# Reviewing a minibinder for an archaeal IclR-type protein

The target is an archaeal protein containing an IclR-type helix-turn-helix domain. Its site combines strands (including N121 to L123 and I150 to L154), a helix carrying Q158, M162 and M165, and loops that include T114, L167 and F168.

Target sequence: MSPKNIVEEFFDRKVLAVLKLFLSSEGKEQFYLREISRRARVPVATTFRILQKLKELGVIEETIIKKTKLYSLSNNRNTRLLAELLEEKKTVIQEFVEAVSRLPGVEMLIRHGTESKDKTNILVIGTNVDEKAVKSKVGEIKDKYNFNIIELILEPPQFSQMSSMGLFPGKKVILWERSLTNA

Starting binder: PSEETLYRYAQVFGKSFRLVEAGKGASYLTPEEQELFREFVRYHPEFLPQAKRLFGRITDELV

All structures and binding effects here are computed, and none is measured. The binder is a helical chain of 63 residues, so every residue numbered above 100 belongs to the target. Each variant is compared with the parent sequence, the best design up to that point, and its changes are kept only if it improves on that parent.

## A10→V

A10, in the binder's first helix, rests against the target's F168. With valine, the variant is a far poorer predicted binder and has no reliable pose. A side chain that branches so near the backbone may fit badly here, and it also suits a helix less well.

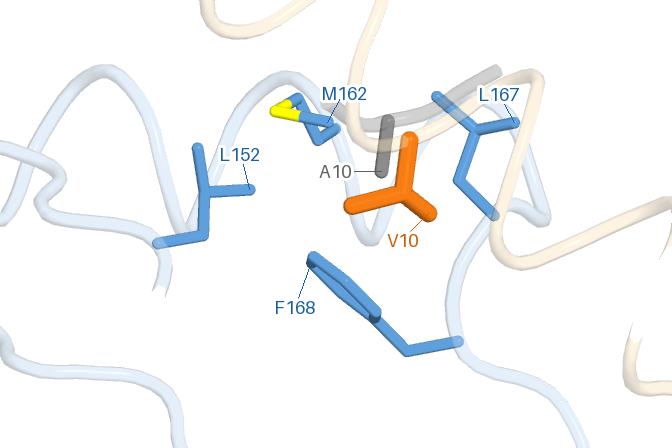
A10→V near target L152, M162, L167 and F168, with the old side chain gray, the new one orange and target residues blue. Dashes in these pictures mark polar contacts in a single prediction; a bond that most other predictions lack is treated as absent in the text.

## Y7→H and Q11→I

In the first helix, Y7 lies against N121, I150, L152 and F168 and hydrogen-bonds to the I150 backbone, while Q11 bonds to the E151 backbone. Together the changes give a much poorer predicted binder. H7 keeps only its packing on I150, and I11 just grazes L152. Losing both hydrogen bonds and much of the ring's coverage probably explains the drop.

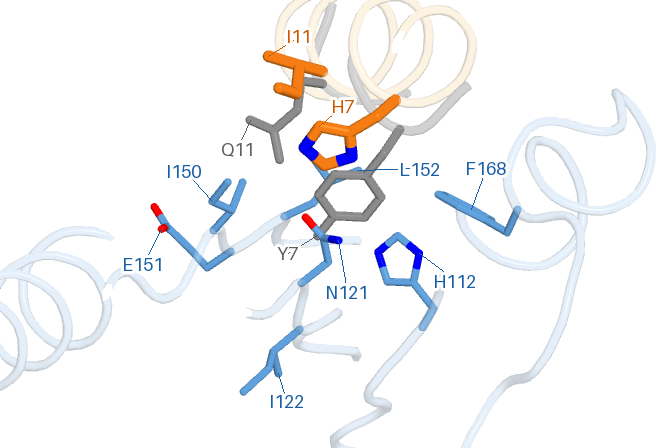
Y7→H and Q11→I near target N121, I150, E151, L152 and F168.

## Q11→Y and F13→M

Q11 bonds to the E151 backbone, and nearby F13 covers M162, M165 and L167. This variant is also a far poorer predicted binder. Y11 makes only glancing contact, and M13 no longer reaches M165. Either loss could be responsible.

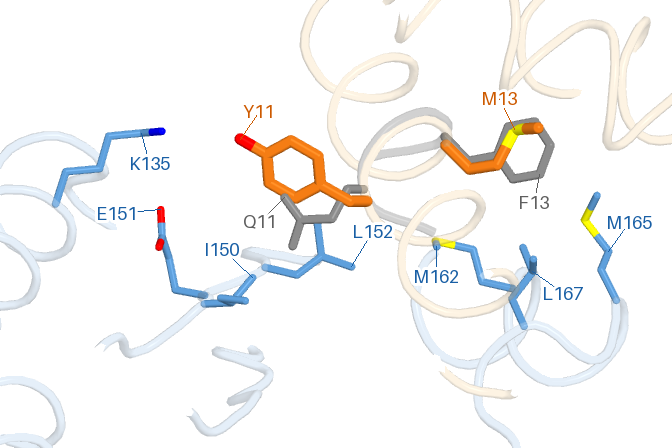
Q11→Y and F13→M near target E151, L152, M162, M165 and L167.

## F17→I

F17, further along the first helix, sits on Q158 and M162. Isoleucine leaves predicted binding about level, so the parent sequence stays. I17 touches Q158 but not M162, suggesting that a smaller nonpolar group can serve here.

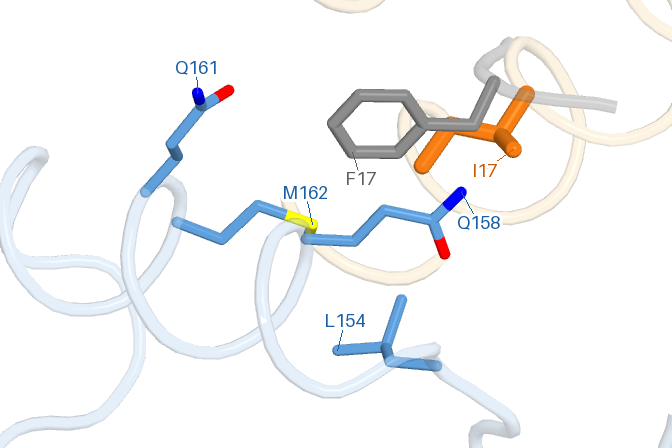
F17→I near target L154, Q158 and M162.

## F17→K

Lysine now replaces the same ring on Q158 and M162. The result is a far poorer predicted binder, with no dependable placement on the target. Since isoleucine is tolerated, the likely problem is a charge on a partly nonpolar surface.

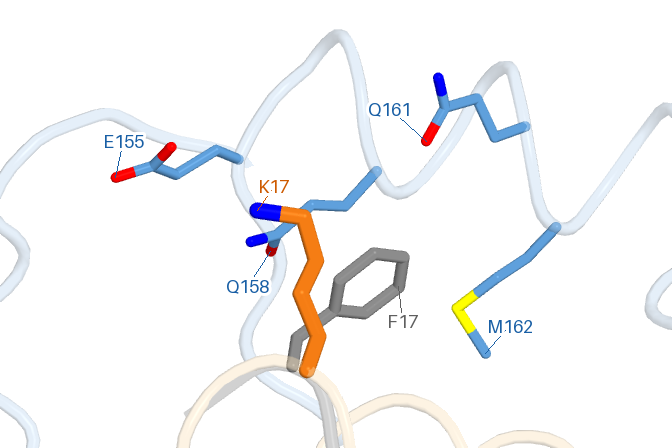
F17→K, laid onto the parent's pose, near target E155, Q158 and M162.

## A10→Q and Q50→L

A10 touches F168, while Q50, in the third helix, hydrogen-bonds to S164 and lies against M165. The pair makes a much poorer predicted binder whose pose is uncertain. Glutamine may crowd position 10, and leucine cannot make the S164 bond, but their effects cannot be separated.

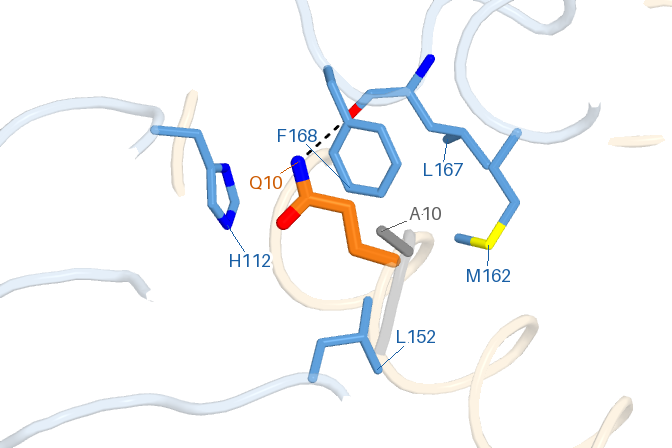
A10→Q near target L152, M162, L167 and F168.

## E3→A and F47→M

E3, near the binder's N terminus, only brushes the loops around T114 and P169. F47, in the third helix, leans on M165. Changing both yields a far poorer predicted binder, and no trustworthy pose emerges to show which change is responsible.

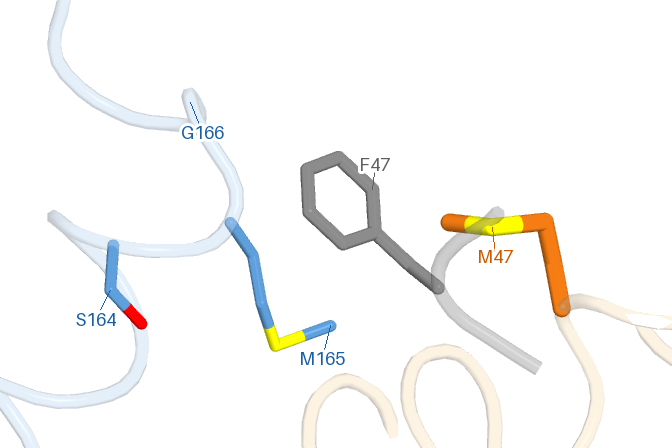
F47→M, overlaid on the parent's pose, near target S164, M165 and G166.

## E3→N and F17→K

E3 skims those same loops, and F17 covers Q158 and M162. Again the variant is a far poorer predicted binder without a reliable pose. F17→K does this alone, so little can be learned about the asparagine.

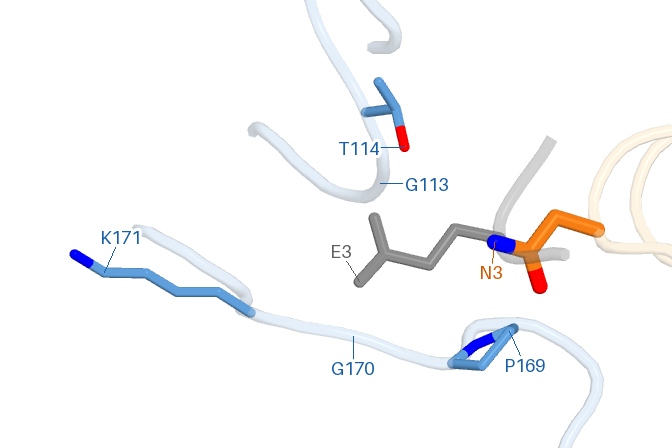
E3→N near target G113, T114, P169 and G170.

## Y7→W

Y7 contacts N121, I150, L152 and F168, with a hydrogen bond to the I150 backbone. Tryptophan makes a better predicted binder, and this variant becomes the parent sequence. W7 keeps those packing partners, adds H112, I122 and L123, and hydrogen-bonds to N121 instead of I150. The larger ring probably fills this patch of the strands more completely, while its NH offers a polar anchor.

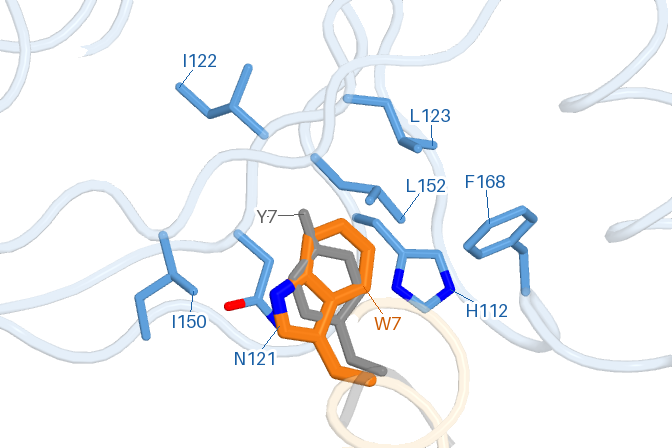
Y7→W among target H112, N121, I122, L123, I150, L152 and F168.

## E4→Q

E4, early in the first helix, forms a salt bridge with K119. With glutamine, the variant is neither a better nor a poorer predicted binder, and E4 is retained. Q4 hardly reaches K119, so the bridge seems to contribute little.

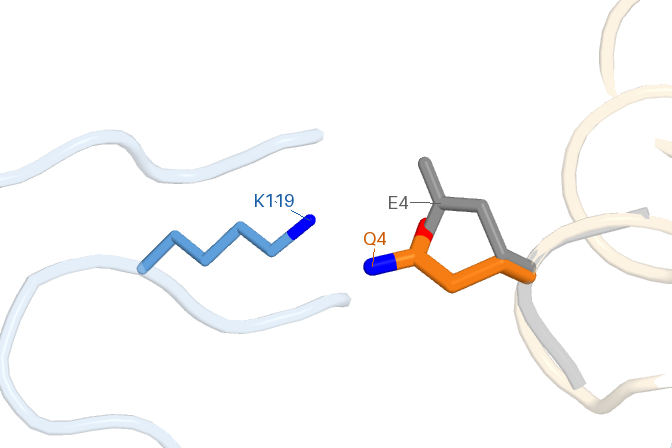
E4→Q beside target K119.

## G14→N

G14, midway along the first helix, lies just within reach of L152, L154 and M162. Asparagine gives a poorer predicted binder. N14 meets both leucines and bonds to the I153 backbone, but the W7–N121 and Q11–E151 hydrogen bonds disappear, as does F13's contact with M162. A side chain here may push the helix off its seat.

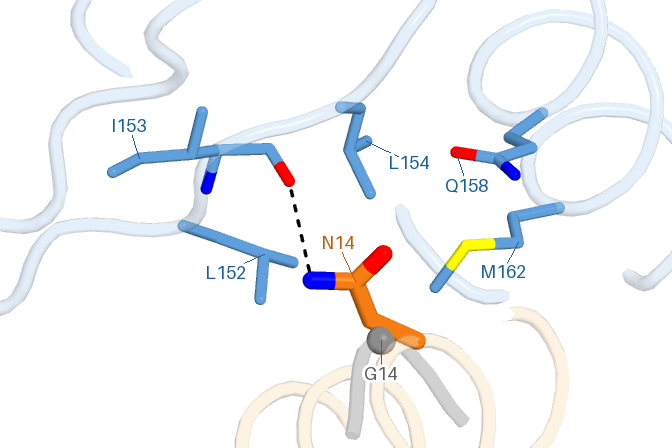
G14→N near target L152, I153, L154 and M162.

## E3→R

In the current parent, E3 touches G113 and hydrogen-bonds to both the side chain and backbone of T114. Reversing its charge produces a far poorer predicted binder. R3 bonds to H112 and the P169 backbone instead. Losing T114 may matter, though the contacts do not explain so large a drop.

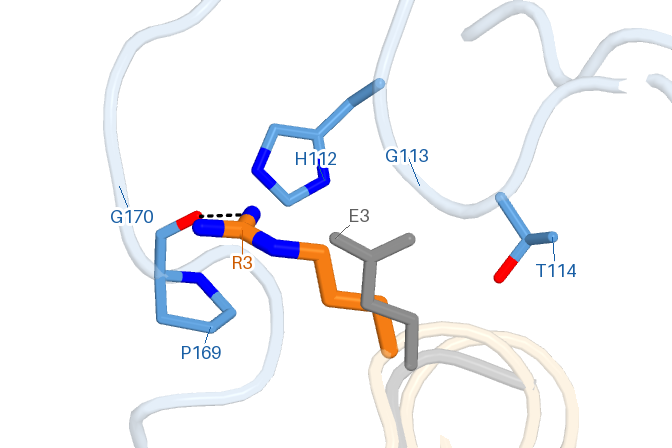
E3→R near target H112, G113, T114 and P169.

## Q11→H and G14→F

Q11 holds the E151 backbone, and G14 sits lightly over L152, L154 and M162. The variant is a much poorer predicted binder. Both new rings meet L152, and F14 also reaches I153 and L154, but the pose shifts and the hydrogen bonds to E151 and N121 are lost. As with asparagine, bulk at position 14 may displace the helix, although H11 could share the blame.

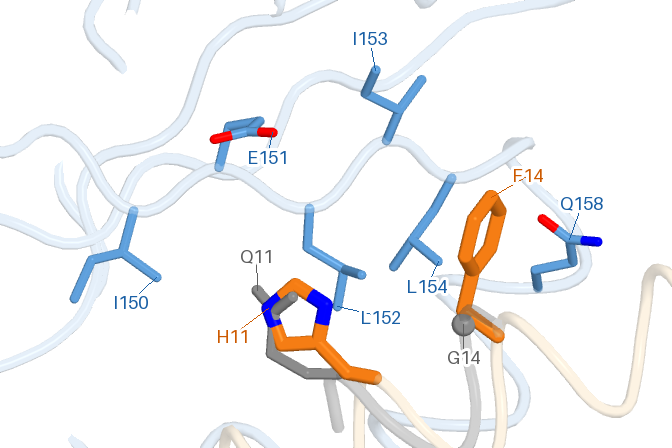
Q11→H and G14→F near target E151, L152, I153 and L154.

## R18→K

R18, in the first helix, pairs with E131. Lysine makes a comparable predicted binder and is not carried forward. K18 preserves the salt bridge, so either positive side chain appears adequate.

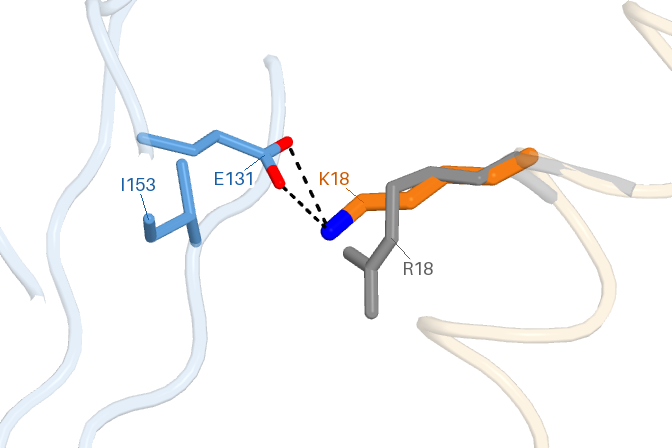
R18→K near target E131 and I153.

## L6→M and A10→P

L6, in the first helix, rests on P169, and A10 on F168. These changes give a poorer predicted binder. M6 still meets P169 and P10 adds L167, but W7 loses its N121 bond and I122 contact. Proline lacks the backbone NH that a helix uses, so it may distort the segment carrying W7.

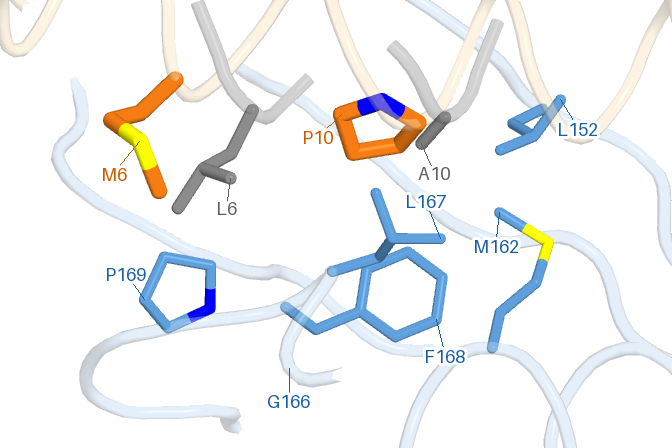
L6→M and A10→P near target L167, F168 and P169.

## W7→Q

W7 spans the patch from H112 and N121 to L152 and F168. With glutamine in its place, the design is a poorer predicted binder. Q7 merely grazes N121 and I150, which supports the idea that this patch needs a broad ring.

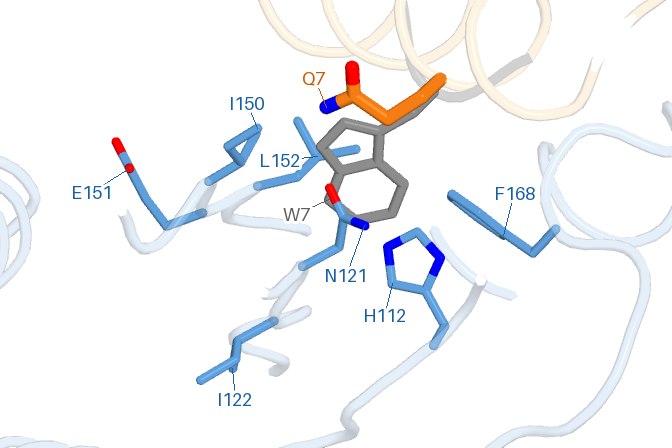
W7→Q near target H112, N121, I150, L152 and F168.

## F47→H and A51→L

In the third helix, F47 lies against S164 and M165, while A51 has no steady contact with the target. The variant is a better predicted binder and becomes the parent sequence. H47 stays on M165 and adds a hydrogen bond to its backbone, and L51 packs against the same methionine, though the binder's F40 loses touch with it. Polar and nonpolar contacts probably complement each other here, but neither change is tested alone.

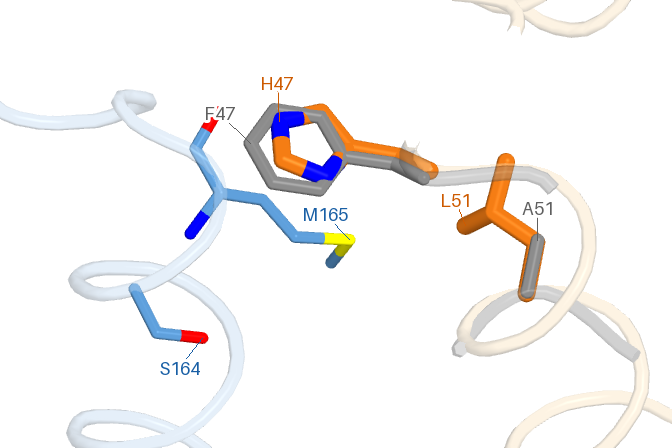
F47→H and A51→L beside target S164 and M165.

## A10→M and E21→D

A10 touches F168. E21, late in the first helix, hydrogen-bonds to Q158 while sitting near the like-charged E155. The outcome is a poorer predicted binder. M10 adds contacts with H112, M162 and L167, but W7 loses I122 and F168, and Q11 loses its E151 bond. The shorter D21 has no steady partner. Crowding by methionine and the missing Q158 bond are both plausible causes.

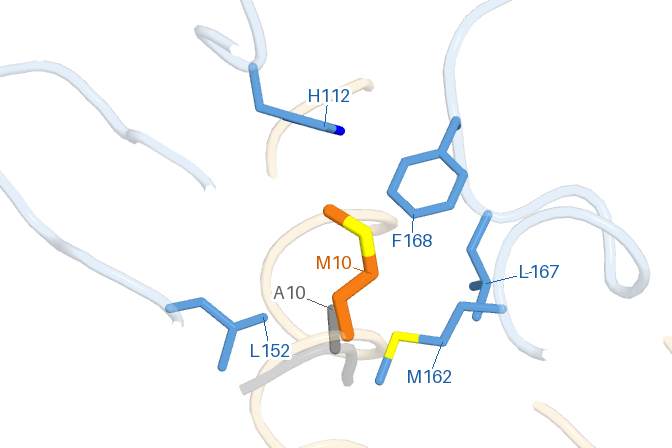
A10→M near target H112, M162, L167 and F168.

## The resulting design

The best design carries Y7→W, F47→H and A51→L. It is a far better predicted binder than the starting sequence, and its interface is modelled with confidence.

Final binder: PSEETLWRYAQVFGKSFRLVEAGKGASYLTPEEQELFREFVRYHPEHLPQLKRLFGRITDELV

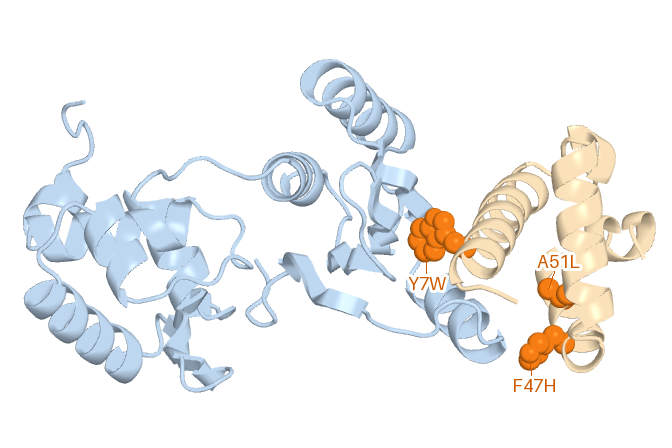
The whole final complex, with the target pale blue, the binder pale orange and side chains that differ from the start as orange spheres.

## What the target asks of a binder

The predictions favor a first helix seated closely on the target's strands, with tryptophan at binder position 7 covering the patch around N121, L152 and F168. They favor alanine at 10 and glycine at 14: every variant with a larger residue at either position fares worse, even when it gains contacts. Q11 and its bond to the E151 backbone look worth keeping, although Q11 is only ever changed alongside another residue.

Around M162, M165 and L167, the models favor nonpolar cover, with phenylalanine at 13, phenylalanine or isoleucine at 17, and leucine at 51 paired with a hydrogen-bonding histidine at 47. At the edges, glutamate at 3 suits the T114 loop, either positive side chain serves at 18, and the charge at 4 appears optional. The predictions argue against arginine at 3, lysine at 17, a smaller polar residue at 7, and added bulk that disturbs the seating of W7.